# Editing a nanobody against an EthD family reductase

An aspartate stands out on one helix of the target, a negative charge beside a largely hydrophobic patch. The target is an EthD family reductase from Arcobacter arenosus, possibly a single domain of it, and the binder is a nanobody. All structures and effects described here come from computational prediction, and none is measured.

Target sequence: MVRVSILYPNGEDIKFDMDYYLDTHIPMAGELIGDVLKGSNIDYGLANAIPGQEIPYVVMTHLTFESVEAFQEAFTPHADKIMNDLPNFTNSNPIIQISKVKI

Starting nanobody: EVQLVESGGGLVQAGGSLRLSCAASGRIDDIYDIGWFRQAPGKERTFVARIMLILGITYYADSVKGRFTISRDNAKNTVYLQMNSLKPEDTAIYYCAAKLLFKKTDEYDYWGQGTQVTVSS

A model of the two together, with the target as the first chain:
């Protein structure tokens, strides 16, 4: 199991349209990727654990796949469509990390 | 602003190899992908290869698949096109281009000035 984490950095001029993301972007990407996607979690930033500091990420999305290869094969044919949709909900440039699931 | 500088072009005999480089500088944080295009004399500019920088996904034109390899040196902000088994029909000016993530158009936003590749029989 691997987890693809899509982290949208926070910032002074950062905008994120959560309604579009949940109602349009995520359903579109999910339909294209299909059953290869094993799990998903989407989190909206609440607070920095250090009081007085800004949240580092406005949104975090975590996607689970059987393997890196399964993710790449499912995503590659649709990468342009999924990534070109980003300006419709955010101006935040996502950080994407692929991790091995340990628990 | 993004600046792109191509290098590595030249004259080579058919069956030979060349490696082109595309060095990117300036405001490069928003680059979505970097691609190579080519234009033969009297012809339209055509797609050769591209690499999506975030995930390293590569795409190739059918005419170069298996012969050309696009790659990136993350430390140097440089994209390479390794061209093997070159043919006379690969003769063209090769252009590097960059596309930004937050543009709604499919067009490439920045272009280099090109480097000449000539393949003799």
């Amino acid at each position: 199991m691997v987890r693809v984490s899509i982290l949208y950095p926070n910032g002074e001029d950062i905008k994120f349209d959560m309604d579009y993301y949940l109602d349009t972007h995520i359903p579109m990407a999910g339909e294209l990727i299909g059953d290869v996607l094993k799990g998903s979690n989407i989190d909206y930033g609440l607070a920095n654990a250090i009081p007085g500091q800004e949240i580092p990420y406005v949104v975090m999305t975590h996607l689970t796949f059987e393997s890196v290869e399964a993710f790449q094969e499912a995503f590659t044919p649709h990468a342009d469509k999924i990534m070109n949709d980003l300006p419709n909900f955010t101006n935040s440039n996502p950080i994407i990390q692929i991790s091995k699931v340990k628990i | 602003e993004v600046q792109l500088v191509e290098s590595g072009g030249g004259l080579v005999q058919a069956g030979g190899s060349l490696r082109l480089s595309c060095a990117a500088s300036g405001r490069i944080d928003d680059i979505y992908d970097i691609g190579w295009f080519r234009q033969a004399p009297g012809k339209e500019r055509t797609f050769v290869a591209r690499i999506m920088l975030i995930l390293g996904i590569t795409y190739y034109a059918d005419s170069v698949k298996g012969r050309f390899t696009i790659s990136r040196d993350n430390a140097k902000n440089t994209v390479y096109l390794q061209m093997n088994s070159l043919k006379p029909e690969d003769t063209a000016i090769y252009y590097c281009a960059a596309k930004l993530l937050f543009k709604k158009t499919d067009e490439y936003d920045y272009w280099g000035q090109g480097t000449q590749v000539t393949v003799s029989s």

Numbering runs sequentially along each chain and follows no antibody scheme. Residues cited from 71 to 98 belong to the target, and all others to the binder.

In the starting design, the target's aspartate, Asp80, forms a hydrogen bond with binder Tyr32 in CDR1 and a salt bridge with Arg50 in CDR2. Other CDR2 residues lie against target Phe71, Phe75, Thr76, Ala79 and Ile96, while CDR3 covers Pro87 and the loop from Asn91 to Asn93. This design is the initial running best.

## 1. M52L/Y59R

In CDR2, Met52 rests on target Ala79, and Tyr59 grazes Thr76 and Ala79. For M52L/Y59R, predicted binding falls sharply. The candidate has no reliable bound structure, so neither the branched leucine nor the added charge can be singled out. The starting design is kept.

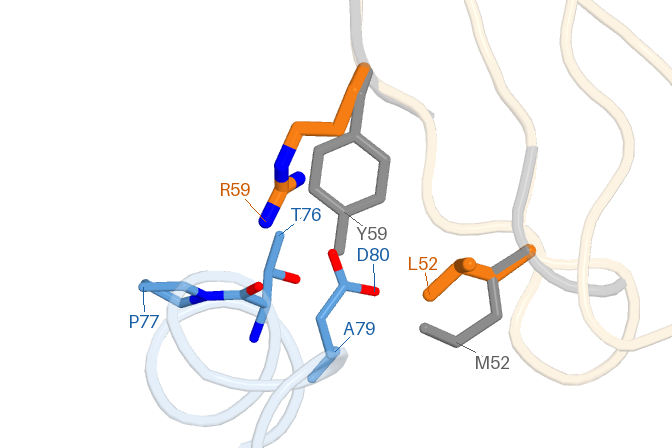
M52L/Y59R overlaid on the earlier pose near target Thr76, Ala79 and Asp80, with old side chains gray, new ones orange and target residues blue. The close-ups each come from a single predicted structure, whose polar contacts are dashed; the text counts only contacts that most of the models share.

## 2. L55F/L101T/F102L/K103S

Leu55 in CDR2 contacts target Phe71 and Phe75. In CDR3, Leu101 touches Asn93, Phe102 spans Pro87 and Asn91 to Asn93, and Lys103 has no stable partner. With these edits in place, predicted binding is much stronger, and the candidate becomes the running best.

Phe55 extends its contacts to the strand residues Ile96 and Ile98. Thr101 stays on Asn93, Leu102 holds the loop but lets go of Pro87, and Ser103 brushes that proline. Broader hydrophobic contact or a less bulky CDR3 may help, but the edits cannot be credited separately.

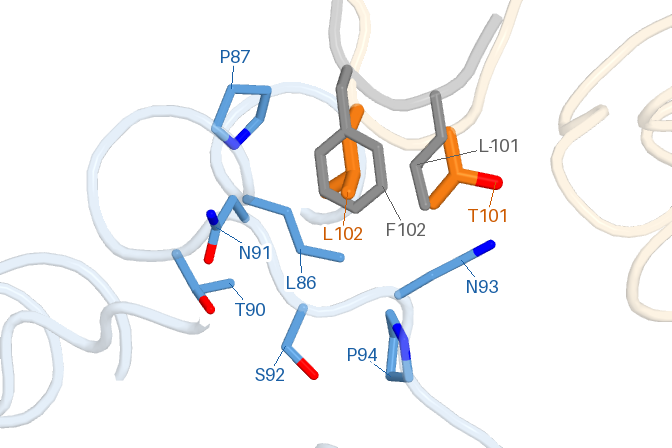
F102L and L101T beside target Pro87 and the loop from Thr90 to Pro94.

## 3. S103W

Ser103 makes only glancing contact with target Pro87. If it becomes tryptophan, binding is expected to be far poorer. The large ring still only skims Pro87, so the contacts do not explain the loss. Serine stays.

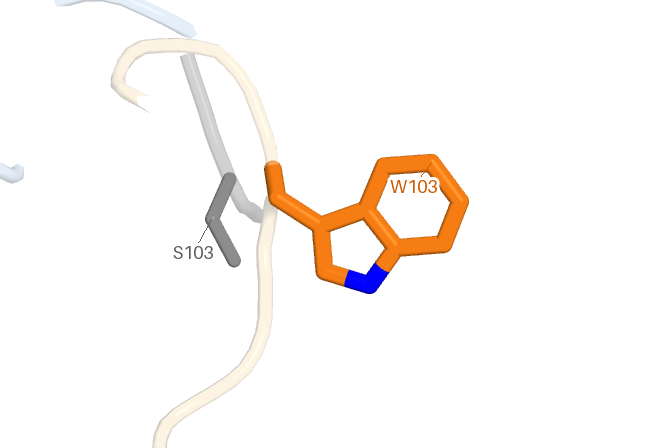
S103W, with no target residue near enough to be drawn.

## 4. Y32Q/F55I

Tyr32 hydrogen-bonds to target Asp80 and leans on Met83, while Phe55 covers Phe71, Phe75, Ile96 and Ile98. Under Y32Q/F55I, modelled binding drops steeply, and the pair is discarded.

Gln32 keeps Met83 but loses the bond to Asp80, and Ile55 retains only Phe71 and Ile96. Binder Met52 now reaches Met83, and Tyr59 presses on Thr76 and bonds to its backbone. These gains apparently fail to offset what is lost at one or both edited positions.

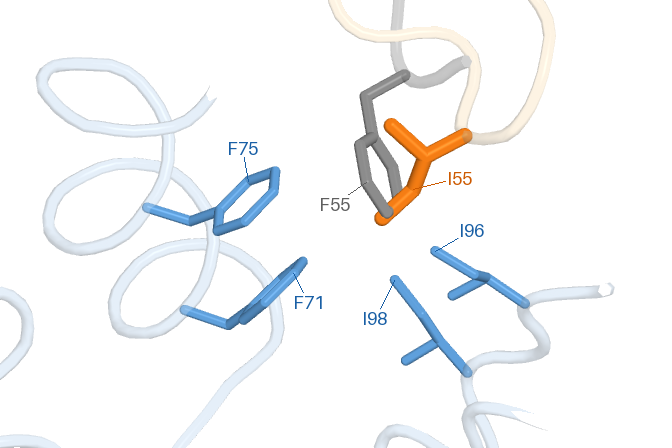
F55I among target Phe71, Phe75, Ile96 and Ile98.

## 5. F55I/K104D

Phe55 occupies the target's hydrophobic patch, and Lys104 in CDR3 lies against Pro87. With F55I/K104D, computed binding is much weaker than for the running best, which stands. No dependable pose emerges. Isoleucine may fit the patch poorly, but the charge reversal at 104 could equally be responsible.

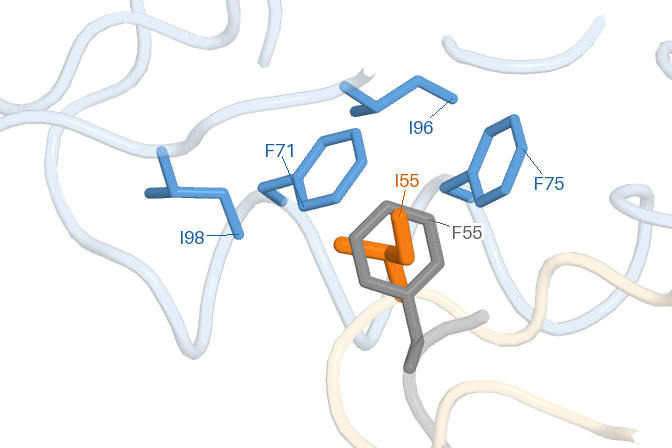
F55I with target Phe71 and Phe75 and the nearby Ile96 and Ile98.

## 6. L102T/S103W

Leu102 lies along target Asn91, Ser92 and Asn93, and Ser103 is at the edge of Pro87. If L102T/S103W is made, binding is likely to be far poorer, so neither edit is kept.

Thr102 only grazes Pro87 and Asn93, and Trp103 remains marginal, although Thr101 gains a hydrogen bond to Asn93. Threonine seems too short to cover the loop. Its cost is uncertain, because S103W alone already gives a large predicted loss.

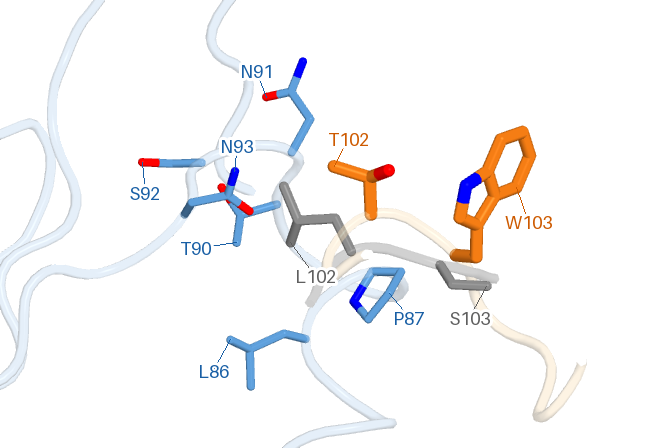
L102T/S103W near target Leu86, Pro87 and Thr90 to Asn93.

## 7. Y59P/L102E

Tyr59 lightly touches target Thr76 and Ala79, and Leu102 covers Asn91 to Asn93. For Y59P/L102E, predicted binding goes down sharply, and the running best is unchanged. The complex cannot be modelled with confidence. Proline may distort the binder's strand, and glutamate puts a charge where a nonpolar side chain sat.

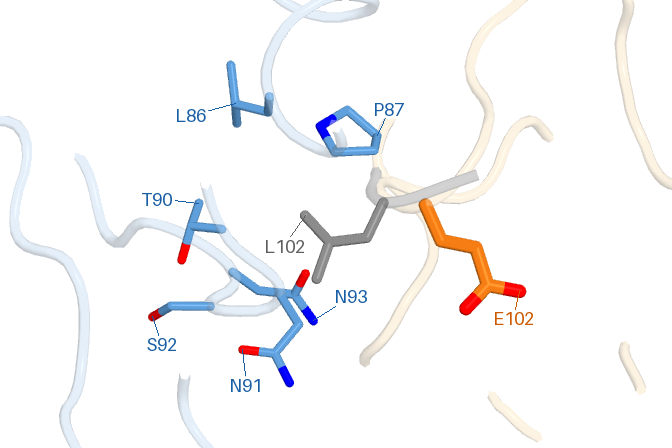
L102E beside target Leu86, Pro87 and Thr90 to Asn93.

## 8. D30G/Y32F/F55W/S103D

In CDR1, Asp30 hydrogen-bonds to target Asn93, and Tyr32 bonds to Asp80 while touching Met83. Phe55 sits in the hydrophobic patch, and Ser103 skims Pro87. With all four replaced, binding is predicted to be much weaker, and the set is dropped.

No trustworthy pose is found. Phenylalanine lacks the hydroxyl that Tyr32 offers Asp80, and tryptophan may crowd the patch, but neither effect is isolated.

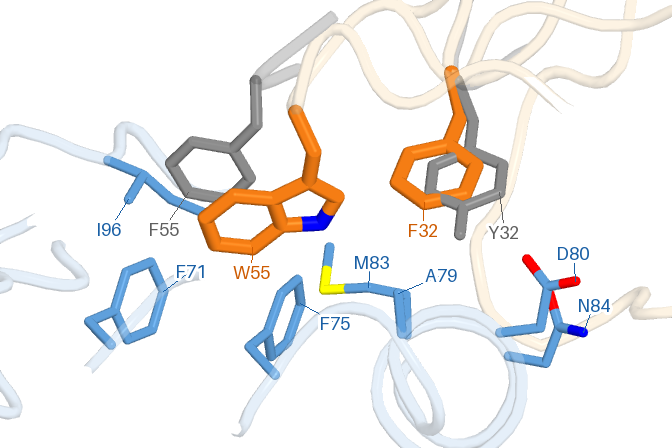
F55W and Y32F overlaid on the earlier pose near target Phe71, Phe75, Asp80 and Met83.

## 9. Y32N/R50H/M52I/K104Y

Tyr32 and Arg50 both engage target Asp80, Met52 contacts Ala79, and Lys104 contacts Pro87. If these edits are made together, expected binding is far poorer, and none is carried forward.

The binder's placement is again uncertain. Both partners of Asp80 become shorter, and histidine is mostly uncharged at neutral pH, which could account for the loss. The result says little about M52I or K104Y individually.

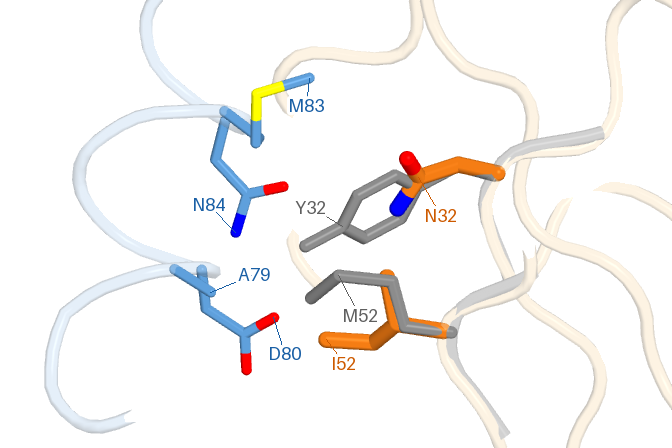
Y32N and M52I overlaid on the earlier pose beside target Ala79, Asp80, Met83 and Asn84.

## 10. D30T/F55L

Asp30 bonds to target Asn93, and Phe55 reaches from Phe71 and Phe75 to Ile96 and Ile98. For D30T/F55L, predicted binding goes up, making this the running best.

Thr30 rests against Asn93 without the hydrogen bond. Leu55, the starting residue, contacts Phe71, Gln72 and Phe75 and leaves the strand. Removing the charge at 30 or seating leucine along the helix may be responsible. Either way, the design does not appear to need an aromatic ring at 55.

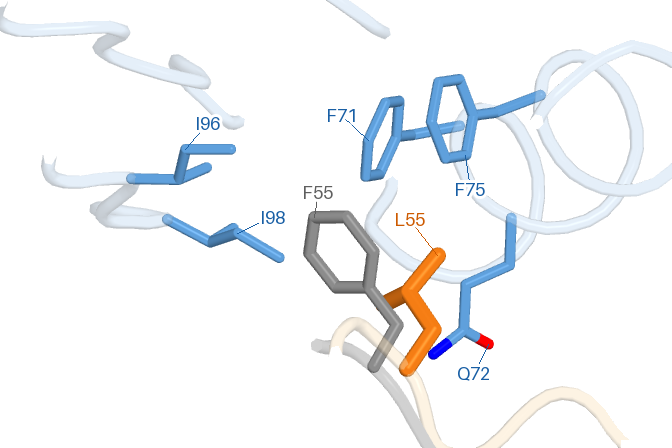
F55L among target Phe71, Gln72, Phe75, Ile96 and Ile98.

## 11. L102D

Leu102 now touches target Leu86 as well as Asn91 to Asn93. With L102D in place, modelled binding is much weaker, so leucine is retained.

This single edit leaves no credible bound arrangement. A carboxylate is probably costly to bury beside Leu86, and it offers little nonpolar surface to the loop. That reading fits the threonine and glutamate candidates too.

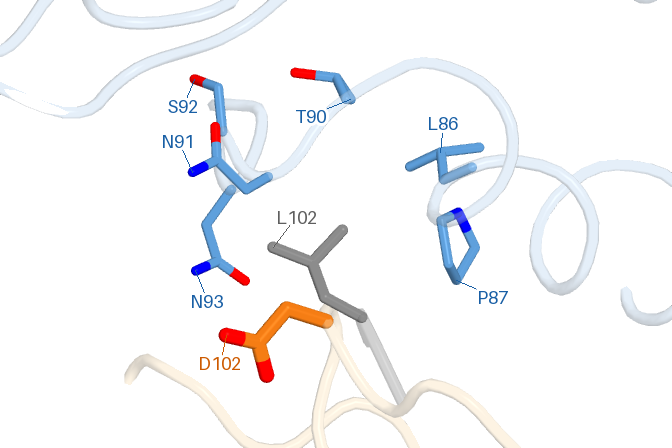
L102D overlaid on the earlier pose near target Leu86, Pro87 and Thr90 to Asn93.

## 12. M52I

Met52 rests on target Ala79. If M52I is made alone, binding is likely to be better, and this candidate becomes the running best.

Ile52 only brushes Ala79 and Asp80, but its neighbors shift. Binder Tyr32 gains a hydrogen bond to the Ala79 backbone, and Ile54 picks up Phe75 and Met83, while Leu55 loses Phe75. The compact side chain may let the surrounding residues settle closer to the helix.

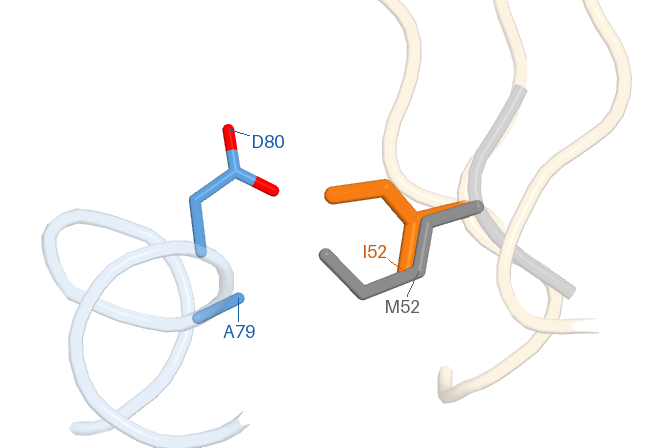
M52I next to target Ala79 and Asp80.

## 13. Y32L

Tyr32 bonds to the backbone of target Ala79 and Asp80 and to the Asp80 side chain, and also contacts Met83. For Y32L, computed binding falls steeply, and tyrosine stays.

Leu32 keeps only Met83. Binder Ile54 also loses Phe75, and Leu102 loses Leu86. Hydrophobic contact alone seems insufficient here, and the tyrosine's hydrogen bonds may help align the other loops.

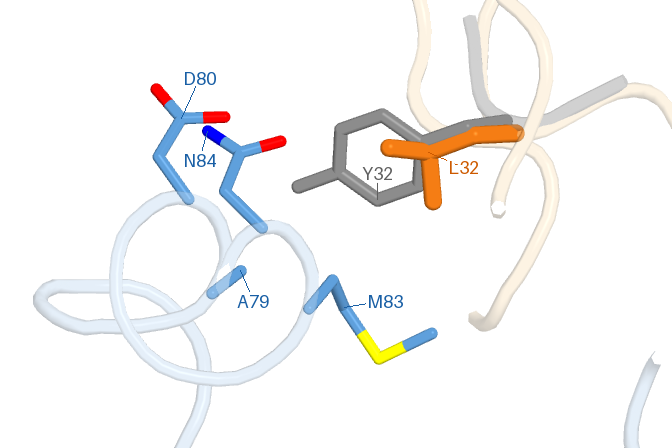
Y32L beside target Ala79, Asp80, Met83 and Asn84.

## 14. L55E/I57Y/S103I/K104Q

In CDR2, Leu55 contacts target Phe71 and Gln72, and Ile57 contacts Phe75 and Thr76. Ser103 and Lys104 just reach Pro87. With these edits in place, predicted binding is much weaker than for the running best, which is retained.

The pose is unresolved. A glutamate facing the hydrophobic patch is a plausible cause, though the other edits may contribute.

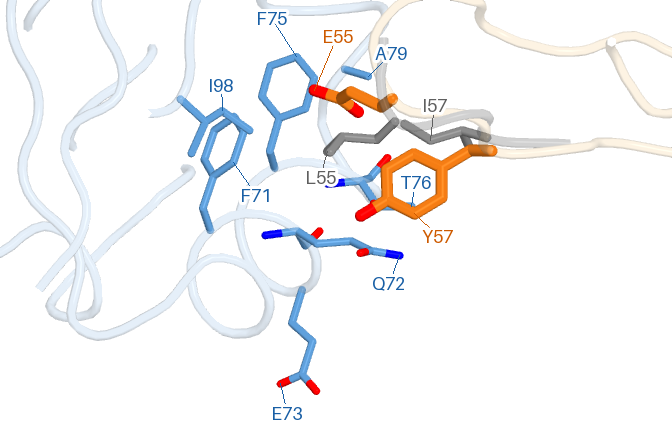
L55E and I57Y overlaid on the earlier pose near target Phe71, Gln72, Phe75 and Thr76.

## 15. I57L

Ile57 lies against target Phe75 and Thr76. If it becomes leucine, binding is expected to be poorer, and the edit is not kept. Leu57 holds Thr76 but loses Phe75. Since the two side chains are isomers, isoleucine's branch near the backbone probably gives the better fit.

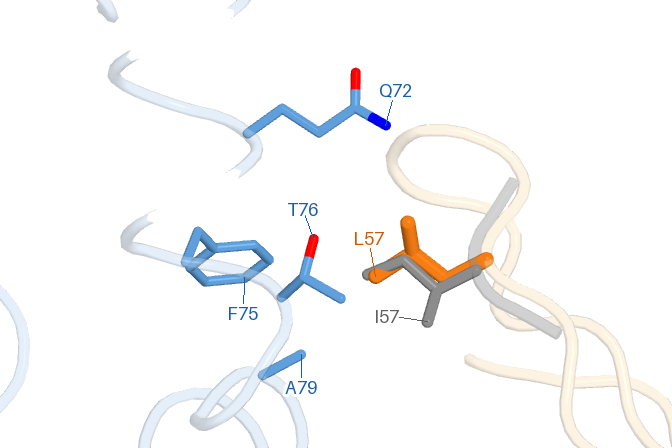
I57L beside target Gln72, Phe75, Thr76 and Ala79.

## 16. Y32R

Tyr32 bonds to the target's helix at Ala79 and Asp80 and leans on Met83. For Y32R, predicted binding drops sharply, and the running best stands.

Arg32 forms a salt bridge with Asp80, bonds to Asn84 and keeps Met83, which binder Ile52 now touches too. However, the backbone hydrogen bonds disappear, as do the contacts of Ile54 with Phe75 and Leu102 with Leu86. As with leucine, the side chain seems unable to reproduce the positioning given by tyrosine's rigid ring and hydroxyl.

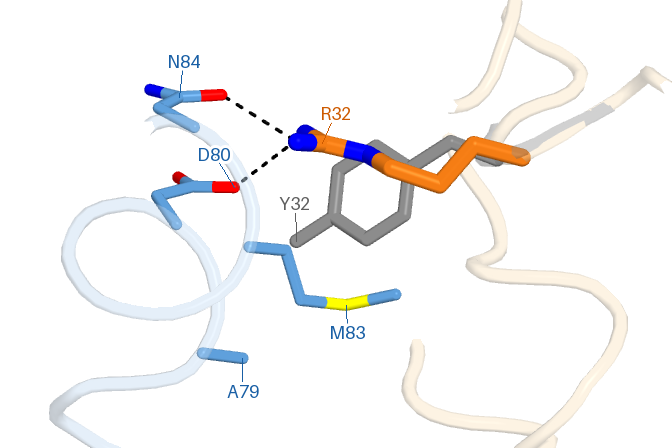
Y32R beside target Ala79, Asp80, Met83 and Asn84.

## What the predictions favor

The best design overall is candidate 12, which differs from the start by D30T/M52I/L101T/F102L/K103S. Its interface is modelled with confidence, and its predicted binding is far stronger than that of the starting design.

Final nanobody: EVQLVESGGGLVQAGGSLRLSCAASGRIDTIYDIGWFRQAPGKERTFVARIILILGITYYADSVKGRFTISRDNAKNTVYLQMNSLKPEDTAIYYCAAKLTLSKTDEYDYWGQGTQVTVSS

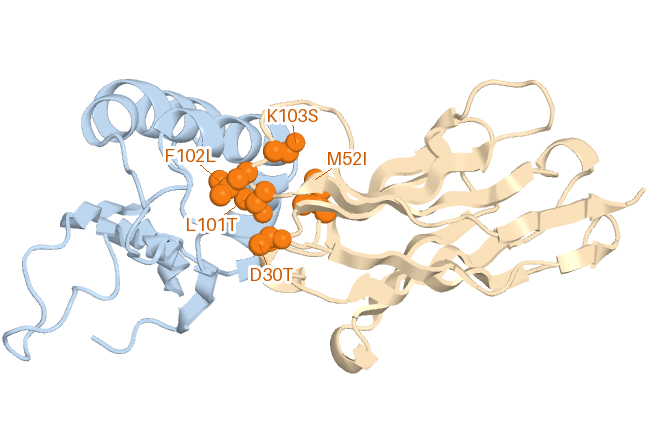
The final complex, with the target pale blue, the binder pale orange and the side chains that differ from the start as orange spheres.

Around target Asp80, the predictions favor tyrosine at binder position 32, which combines hydrogen bonds to the helix with contact to Met83. Arg50 supplies the salt bridge, although it is never edited alone.

On the hydrophobic patch, they favor branched aliphatic residues: Ile54 against target Phe75, Met83 and Ile96, Leu55 against Phe71 and Gln72, and Ile57 against Phe75 and Thr76. Isoleucine is preferred to methionine at 52, apparently for its effect on its neighbors. Target Leu86 and the loop from Asn91 to Asn93 suit a nonpolar residue such as Leu102. Thr30, Thr101 and Ser103 are compatible with the site, but their individual benefits are untested.

The predictions argue against replacing Tyr32, even to add a salt bridge, and against an acidic residue at 102, tryptophan at 103 or leucine at 57.